Designing a minibinder for (S)-2-haloacid dehalogenase

The target is (S)-2-haloacid dehalogenase from Alphaproteobacteria.

Target sequence: MTLNAIAFDAYGTLFDVYSVSSEAEDLMPGKGAKLATIWRDKQIEYTRLRNMCDKYEDFWRVTGDALDYACAALDVELPLSSRDRLLGKYSELSAFPENAAQLQRLKDAGITLSILSNGTPRMLDQAVKASGLSGYFEHVLSVDSVKRFKTAPEAYQMGPDTFDCDASEILFVSSNCWDICGATWFGYRTFWLNRHGLPLERLGVRPHCIGSSMQDAADYALELV

Starting binder sequence: MTLQELFDKLLKEAYAKYGKKNHEKVYVYVKQKFLEAGVDPYDEEFQDIMEALRKQFEEEAAQ

The two are predicted to dock like this:
């Protein structure tokens, strides 16, 4: 296999989507973790519904709508400024601690690194800066350019188009098994970063490799070079 | 009128109506008036302006 690039998923892979839980807990004591769970679930659900129904709205709008749903589902009313601040924390998510070291290993090995994400360009730029990962990614690929969320083929087509190669020559790394399924079906080589020991999706497709950390992903990528 | 010029005007109106210390009512007034004027709630400059206002009020409340 010729490895031309690595494309990383952003939310849940590079950035800890639950790192907002402390802010949410401060605003709604006793409910922060539950809010973060409902918020993330609806965020993903809405991307799928908007894809299926040809009602695209960008990920920032979807994220805000999902937050409003989560607050209503928990019977929580936030002051508007607090709601907007909590939504804004999605552009300030923490990186997982091991990411910078592993990305540096890959960069030192001469591997082209990129992001392939549902996030808007603004969301991704802000998250990369806030998490301390500036300078690692040669390309930040947002589905907003094609107006189709993962797992639509148009989203994954951005990799081959950007790198002028076959999808099988790109390693896709994601902690989200549904994203791995989509990328594997499309033709990427895939590494599922199964951080939490979850079962494989029951969709009849397997990742090429499974590990539990960004170090495992980096080790796998370095074997392919 | 630029978004910054509109913001300056709306902030003065909000301060005159609610006082400078009623941060939430000022914030709601400014945001609602922007939207009534037809500003896209997802416009990047608008988001930056409103984020700056939130951060200013957070700093003031911490003093």
């Amino acid at each position: 296999m010729t490895l031309n690039a690595i494309a990383f998923d952003a939310y849940g892979t590079l950035f800890d989507v639950y790192s907002v839980s402390s802010e949410a807990e401060d605003l709604m004591p006793g409910k922060g973790a539950k809010l973060a769970t409902i918020w993330r679930d609806k965020q993903i659900e809405y991307t799928r519904l908007r894809n299926m129904c040809d009602k695209y709205e960008d990920f920032w709008r979807v994220t805000g709508d999902a937050l409003d749903y989560a607050c209503a589902a928990l019977d929580v009313e936030l002051p508007l400024s607090s709601r907007d601040r909590l939504l804004g924390k999605y552009s300030e998510l923490s990186a997982f601690p091991e990411n910078a070291a592993q990305l540096q290993r890959l960069k030192d090995a001469g591997i082209t690194l990129s992001i392939l994400s549902n996030g808007t360009p603004r969301m991704l730029d802000q998250a990369v800066k806030a998490s301390g990962l500036s300078g690692y990614f040669e390309h930040v690929l947002s589905v907003d350019s094609v107006k189709r969320f993962k797992t639509a083929p148009e989203a994954y087509q951005m990799g081959p188009d950007t790198f002028d190669c076959d999808a099988s020559e790109i390693l896709f790394v994601s902690s989200n098994c549904w994203d791995i399924c989509g990328a594997t079906w499309f033709g990427y080589r895939t590494f599922w970063l199964n951080r939490h020991g979850l079962p494989l999706e029951r969709l009849g497709v397997r990742p090429h490799c499974i590990g539990s950390s960004m170090q495992d992903a980096a080790d796998y990528a370095l074997e392919l070079v | 009128m630029t978004l910054q010029e509109l913001f300056d005007k709306l902030l003065k109106e909000a301060y005159a109506k609610y006082g400078k210390k009623n941060h939430e009512k000022v914030y709601v007034y400014v945001k609602q008036k922007f939207l009534e004027a037809g500003v896209d709630p997802y416009d990047e400059e608008f988001q930056d302006i409103m984020e700056a206002l939130r951060k200013q009020f957070e700093e003031e409340a911490a003093q």

Every structure and every change in binding described here is a computational prediction that has not been checked by measurement.

1. Gain, loss or no change from Y42N and R54Y together? A large predicted loss. In the starting binder, the loop residue Y42 rests against the target's W60 and R61, while R54, on helix 3, lies along the target's S81, D84 and R85. With both replaced, the binder has no reliable placement on the target. Asparagine gives up a broad aromatic face and tyrosine gives up a flexible, charged side chain, so either edit could be responsible. Neither is kept.

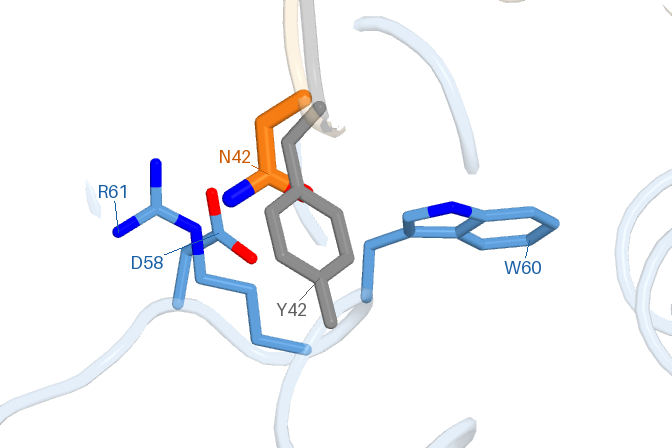
Y42N, overlaid on the earlier design's pose near target residues W60 and R61, with the old side chain in gray, the new one in orange and the target's residues in blue. Here and below, any dashes link polar atoms that lie close in one sampled model; only those that persist from model to model count as bonds in the text.

2. Does the Y42W variant represent an improvement in binding to the target? No, it is predicted to be a large regression. Tryptophan keeps an aromatic ring in the binder's loop, yet the model can no longer say with confidence where the binder sits. Aromatic character alone is evidently not enough, and the space beside the target's W60 and R61 may suit the particular size and shape of tyrosine. Y42 stays.

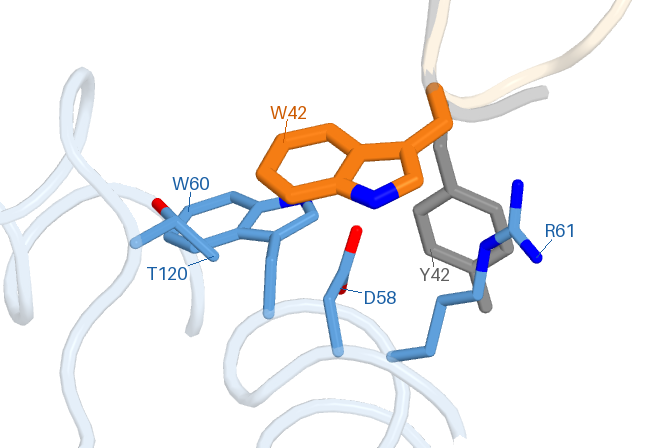
Y42W, overlaid on the earlier design's pose near target residues W60, R61 and T120.

3. Would E24M with K55Y be a gain or a loss for binding to the target? A large loss, by prediction. The binder's E24, on helix 2, sits against the target's P79 and hydrogen-bonds to S81 and to the backbone of L80 and S81. The binder's K55, on helix 3, only grazes the target's E92. The variant has no dependable pose. Methionine cannot reproduce a carboxylate's hydrogen bonds, which makes E24M the likelier cause, although this pair does not separate the two. Both edits are dropped.

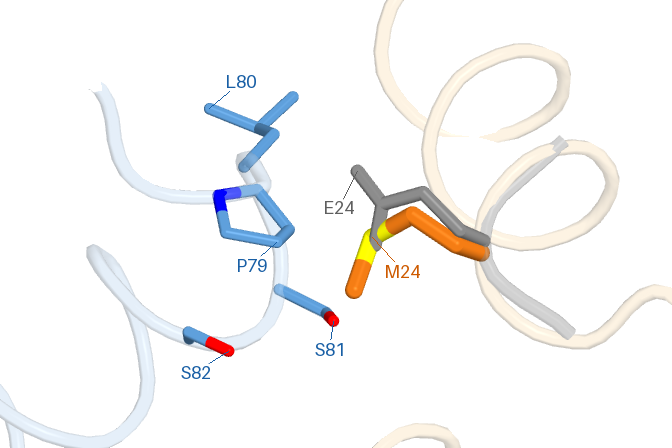
E24M, overlaid on the earlier design's pose near target residues P79, L80 and S81.

4. Gain, loss or no change from K31W? The prediction is a large loss. The binder's K31, on helix 2, lays its chain against the target's L80 and forms a salt bridge with D84, despite the positive R83 nearby. With tryptophan, no convincing complex emerges. A large ring might seem a good partner for leucine, but it cannot pair with the aspartate's charge and may be too bulky here. The starting sequence is still the best design so far.

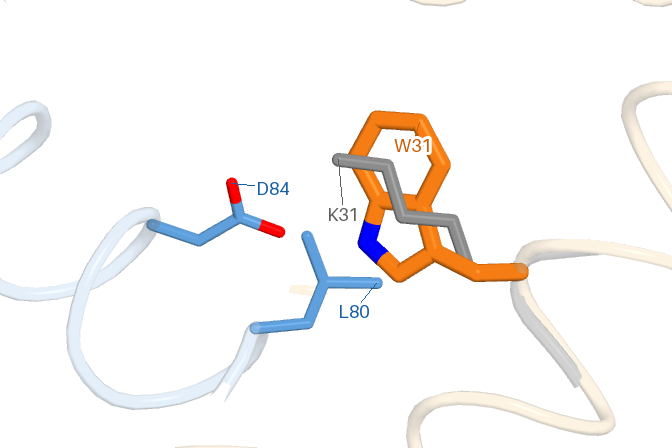
K31W, overlaid on the earlier design's pose near target residues L80 and D84.

5. Does the Q47F variant represent an improvement in binding to the target? Yes, a predicted improvement. The binder's Q47, on helix 3, leans on the target's W60 and R122 and hydrogen-bonds to both. Phenylalanine gives up those bonds and settles against W60, D84, L87 and G88. Tryptophan and leucine offer nonpolar surface, and glycine leaves room for a ring, so burial here probably outweighs the lost polar contacts. Elsewhere, the binder's Y42 gains contact with the target's G64 and a hydrogen bond to R83, while the binder's R54 leaves D84 and brings its charge close to the positive R85. Q47F is carried forward.

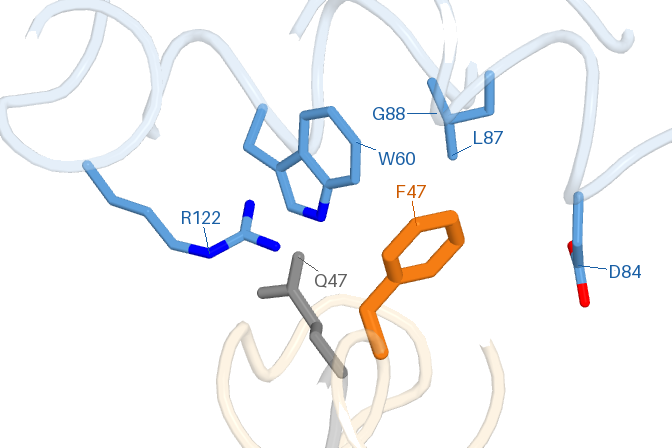
Q47F with target residues W60, D84, L87, G88 and R122.

6. Would E58W be a gain or a loss for binding to the target? A large computed loss. In the best design so far, the binder's E58, on helix 3, only brushes the target's R85, yet tryptophan in its place leaves the binder's position uncertain. So light a contact does not explain so large an effect. The acid may matter as a counterweight to the arginine's charge, as it forms a salt bridge with R85 in the starting complex. E58 stays.

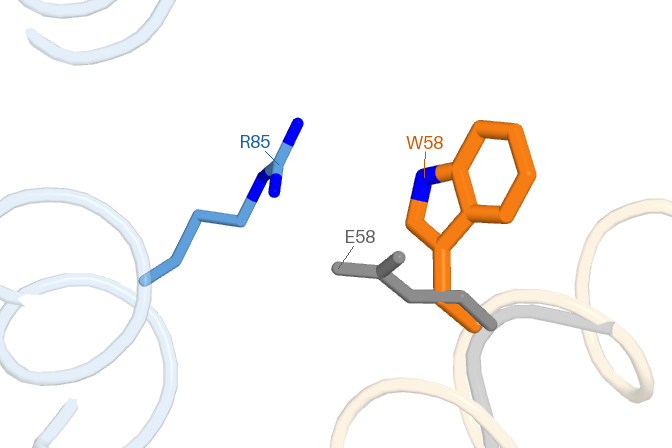
E58W, overlaid on the earlier design's pose near target residue R85.

7. Gain, loss or no change from E24D? A large loss is predicted. Aspartate keeps the negative charge of the binder's E24 and is just one carbon shorter, but the model finds no trustworthy pose for it. Hydrogen bonds are sensitive to distance and direction, and the target's backbone at L80 and S81 has little freedom to meet a shorter partner. The likely lesson is that reach matters as well as charge. The edit is discarded.

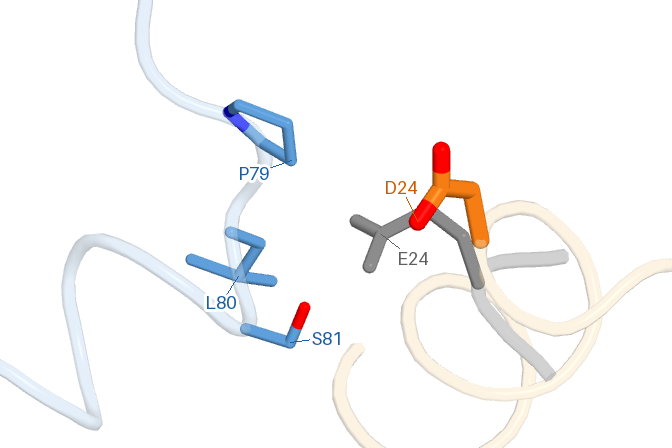
E24D with target residues P79, L80 and S81.

8. Does the E24R variant represent an improvement in binding to the target? No, the prediction is a large regression. Arginine has length to spare, but the complex again fails to take a well-defined form. The binder's E24 accepts hydrogen bonds from the target around L80 and S81, whereas arginine is a donor with the opposite charge. Length without a suitable accepting group appears to be of no use, and the glutamate remains.

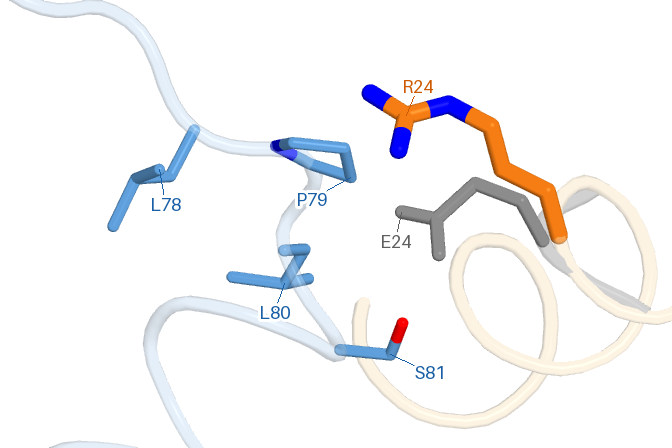
E24R, overlaid on the earlier design's pose near target residues P79, L80 and S81.

9. Would P41E be a gain or a loss for binding to the target? A large predicted gain. The binder's P41, in the loop between helices 2 and 3, makes no lasting contact with the target. Glutamate reaches the target's R83 and forms a salt bridge, and the binder's R54 returns to the target's D84 and loses its like-charge encounter with R85. The new acid also lies near the negative D84, but the pairing with R83 seems to be worth that cost. Removing proline may also let the loop adjust. P41E joins Q47F in the best design so far.

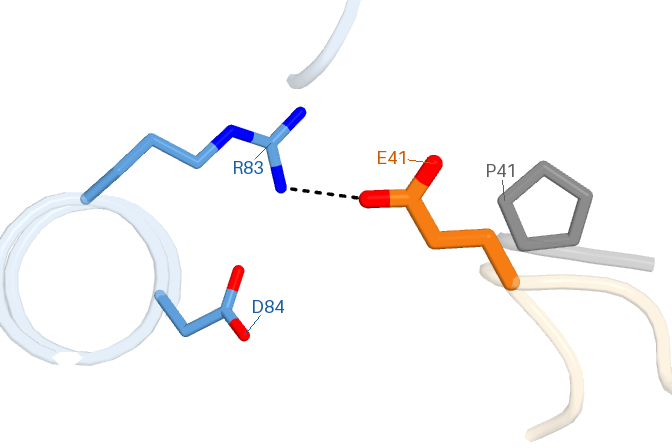
P41E with target residues R83 and D84.

10. Gain, loss or no change from L35K and Y42F together? A large loss, as modelled. The binder's L35, on helix 2, has no regular contact with the target, while its Y42 now covers the target's W60, R61 and G64 and hydrogen-bonds to R83. The variant cannot be placed with confidence. Phenylalanine lacks the hydroxyl that suits such a bond, and lysine at position 35 could disturb the binder's own fold, so the cause remains open. Neither edit is kept.

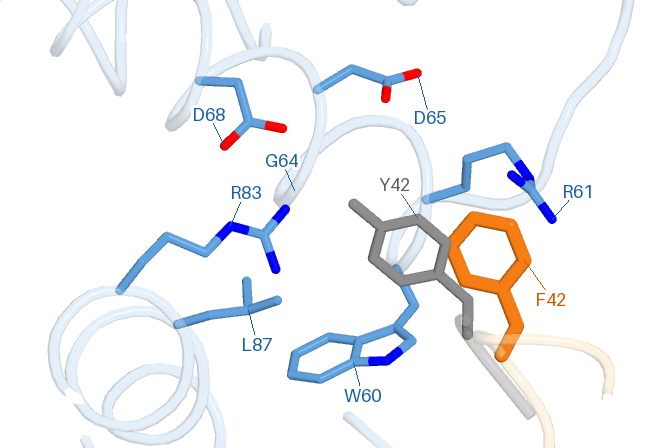
Y42F, overlaid on the earlier design's pose near target residues W60, R61, G64 and R83.

11. Does the E44D variant represent an improvement in binding to the target? No; predicted binding is neither better nor worse. The binder's E44, on helix 3, lies against the target's R122 and forms a salt bridge with it. Aspartate still touches R122, though the bridge is absent from this model. Compare the same shortening at the binder's position 24: here the partner is a long, mobile side chain, and a negative charge in its neighborhood may be enough. The best design so far keeps E44.

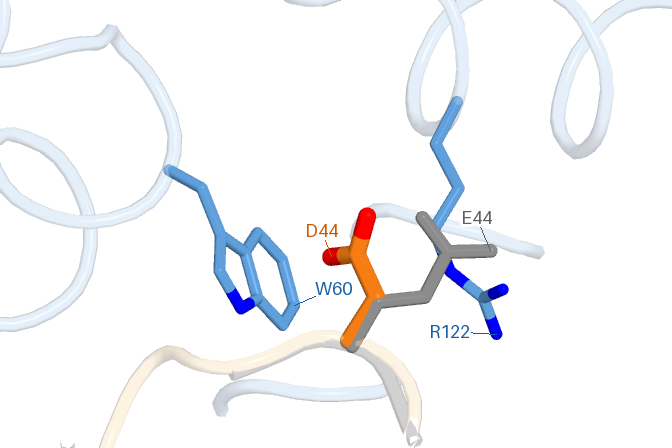
E44D with target residues W60 and R122.

12. Would E24N be a gain or a loss for binding to the target? The computed result is a large loss. Asparagine barely reaches the target's S81, and the contact with P79 and the hydrogen bonds made by the binder's E24 are gone. The binder's R54 also slips off the target's D84 and brings its charge near R85. A short, neutral amide fails as the short acid and the long base do, which suggests that this site needs both the length and the carboxylate of glutamate. E24 stays.

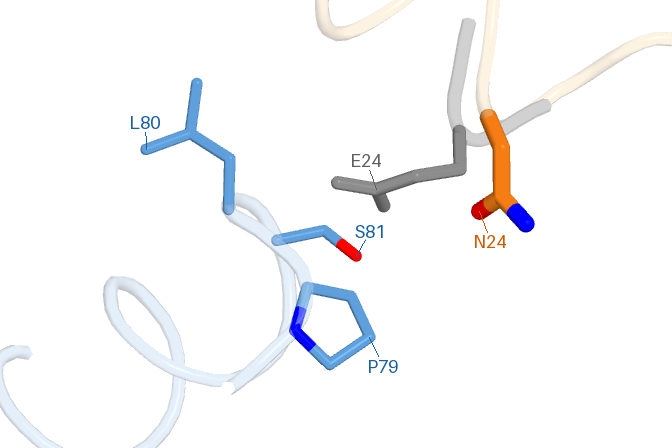
E24N with target residues P79, L80 and S81.

13. Gain, loss or no change from E44K? A large predicted loss. The edit replaces the acid that pairs with the target's R122 with a positive side chain, and no credible pose is found. Repulsion between lysine and arginine is the natural inference. Taken with step 11, this suggests that the binder's position 44 is tolerant of length but sensitive to the sign of its charge. The edit is rejected.

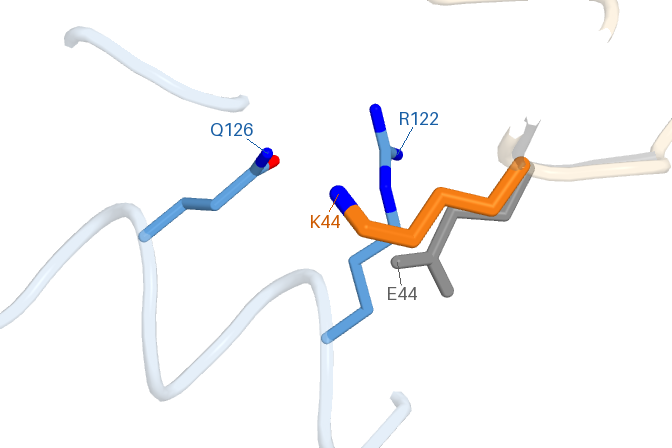
E44K, overlaid on the earlier design's pose near target residues R122 and Q126.

14. Does the variant with R54M and E58Q represent an improvement in binding to the target? No, a predicted regression. On the binder's helix 3, methionine keeps the contacts of R54 with the target's D84 and R85 but loses S81. The binder's E58 forms a salt bridge with R85 in the best design so far, whereas glutamine hardly touches it. Both edits remove a charge facing a charged stretch of the target, which plausibly weakens the fit, though their shares cannot be separated. Neither is carried forward.

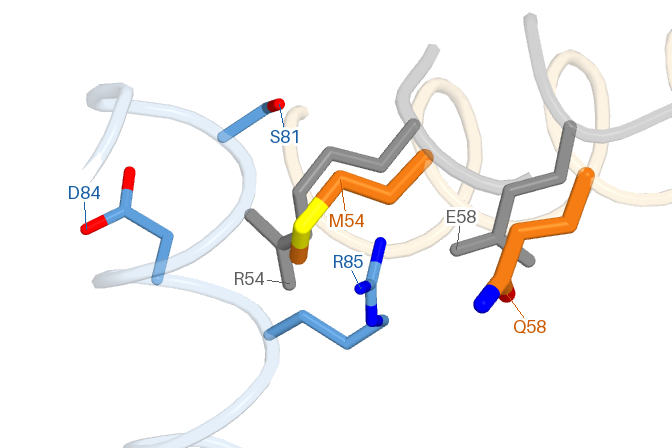
R54M and E58Q with target residues S81, D84 and R85.

15. Would E44D with F46L be a gain or a loss for binding to the target? A gain, by prediction. This time the binder's D44 both touches the target's R122 and forms a salt bridge with it, just as E44 does. Position 46, also on helix 3, has no consistent contact with the target as either phenylalanine or leucine, so the contacts do not explain the gain. Since E44D alone makes no difference in step 11, F46L probably contributes, by itself or in combination, perhaps through the binder's internal packing. Both edits enter the best design so far.

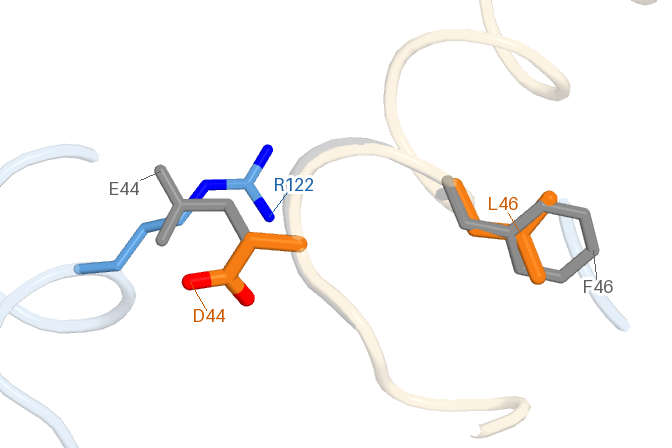
E44D and F46L with target residue R122.

16. Gain, loss or no change from F47Y? Essentially no predicted change. The binder's F47 sits against the target's W60, D84 and G88, and tyrosine retains only the contact with W60. Its hydroxyl finds no new hydrogen bond. That the outcome holds steady suggests that an aromatic ring against W60 supplies much of this position's value. With nothing gained, F47 is retained.

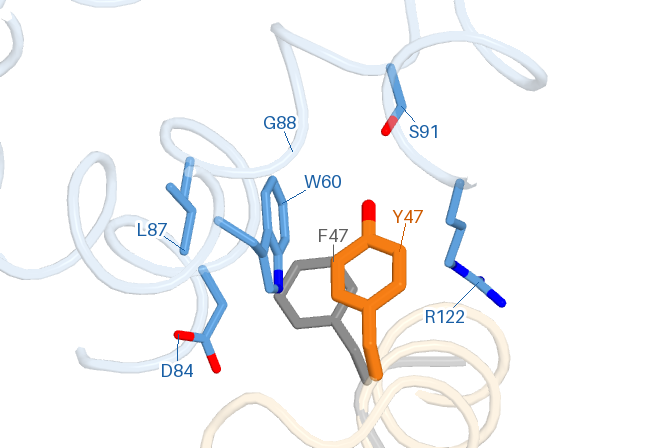
F47Y with target residues W60, D84, L87 and G88.

17. Does the variant with V28D and K31F represent an improvement in binding to the target? No, it is a large computed regression. The binder's V28 and K31, both on helix 2, lie against the target's L80. Aspartate, a poor match for leucine, scarcely touches it, while phenylalanine keeps that contact but loses the salt bridge to D84. The binder also seems to shift: its E24 loses the hydrogen bonds to L80 and S81, its E41 approaches the target's negative D68, and its Y42 gains hydrogen bonds to the target's D65. Those new bonds apparently do not compensate. Either edit could drive the loss, and both are dropped.

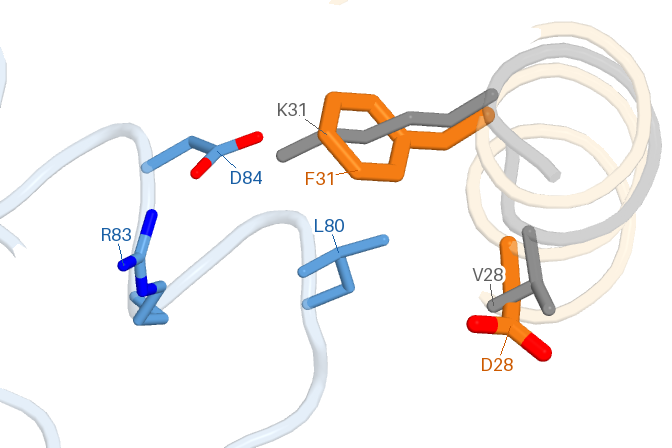
V28D and K31F with target residues L80, R83 and D84.

18. Would K31N be a gain or a loss for binding to the target? A predicted loss. Asparagine still touches the target's L80, but the salt bridge from the binder's K31 to D84 disappears. Two like-charge encounters vanish as well, between K31 and the target's R83 and between the binder's E41 and the target's D84, yet the variant fares worse. The bridge therefore seems to be worth more than the repulsions cost, which fits the losses with tryptophan and phenylalanine at this position. K31 stays.

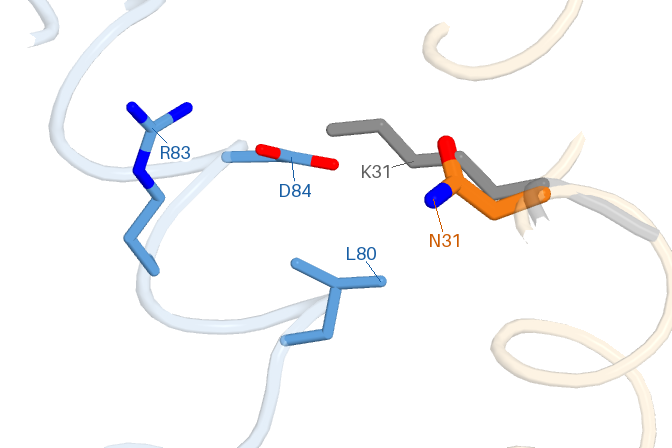
K31N with target residues L80, R83 and D84.

The best design overall comes from step 15 and carries P41E, E44D, F46L and Q47F. It is predicted to bind far better than the starting design, with a confidently modelled interface.

Final binder sequence: MTLQELFDKLLKEAYAKYGKKNHEKVYVYVKQKFLEAGVDEYDDELFDIMEALRKQFEEEAAQ

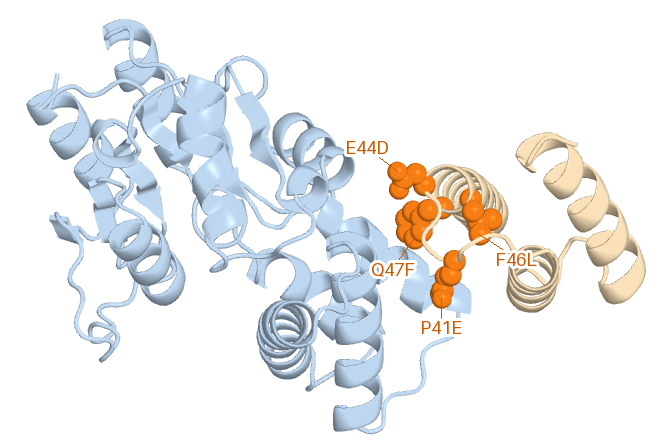
The whole final complex, with the target in pale blue, the binder in pale orange and the side chains that differ from the start as orange spheres.

So what does this target want from a binder? The predictions favor aromatic rings against the target's W60, with well-placed charges around them. At binder position 47, phenylalanine and tyrosine serve about equally. At position 42 they favor tyrosine, which covers the target's W60, R61 and G64 and hydrogen-bonds to R83. Behind this surface, leucine at binder position 46 belongs to the favored combination without a contact of its own.

Along the binder's helix 2, the predictions favor glutamate at position 24 for the target's backbone at L80 and S81, and lysine at position 31 to lie on L80 and pair with D84. The binder's V28 adds nonpolar contact with L80, and its Y27, never varied, lies over the same patch and hydrogen-bonds to D84. The binder's R54 spans the target's S81, D84 and R85, though it is never tested alone.

The target's arginines call for acids. The predictions favor glutamate at binder position 41 for R83, either acid at 44 for R122, and keeping glutamate at 58 for R85. The binder's D40 and D48, both unedited, add salt bridges to the target's R61 and R122 respectively. The predictions argue against shortening, neutralizing or reversing the acid at binder position 24, placing a positive charge at 44, giving up the lysine at 31, and putting tryptophan at 31, 42 or 58.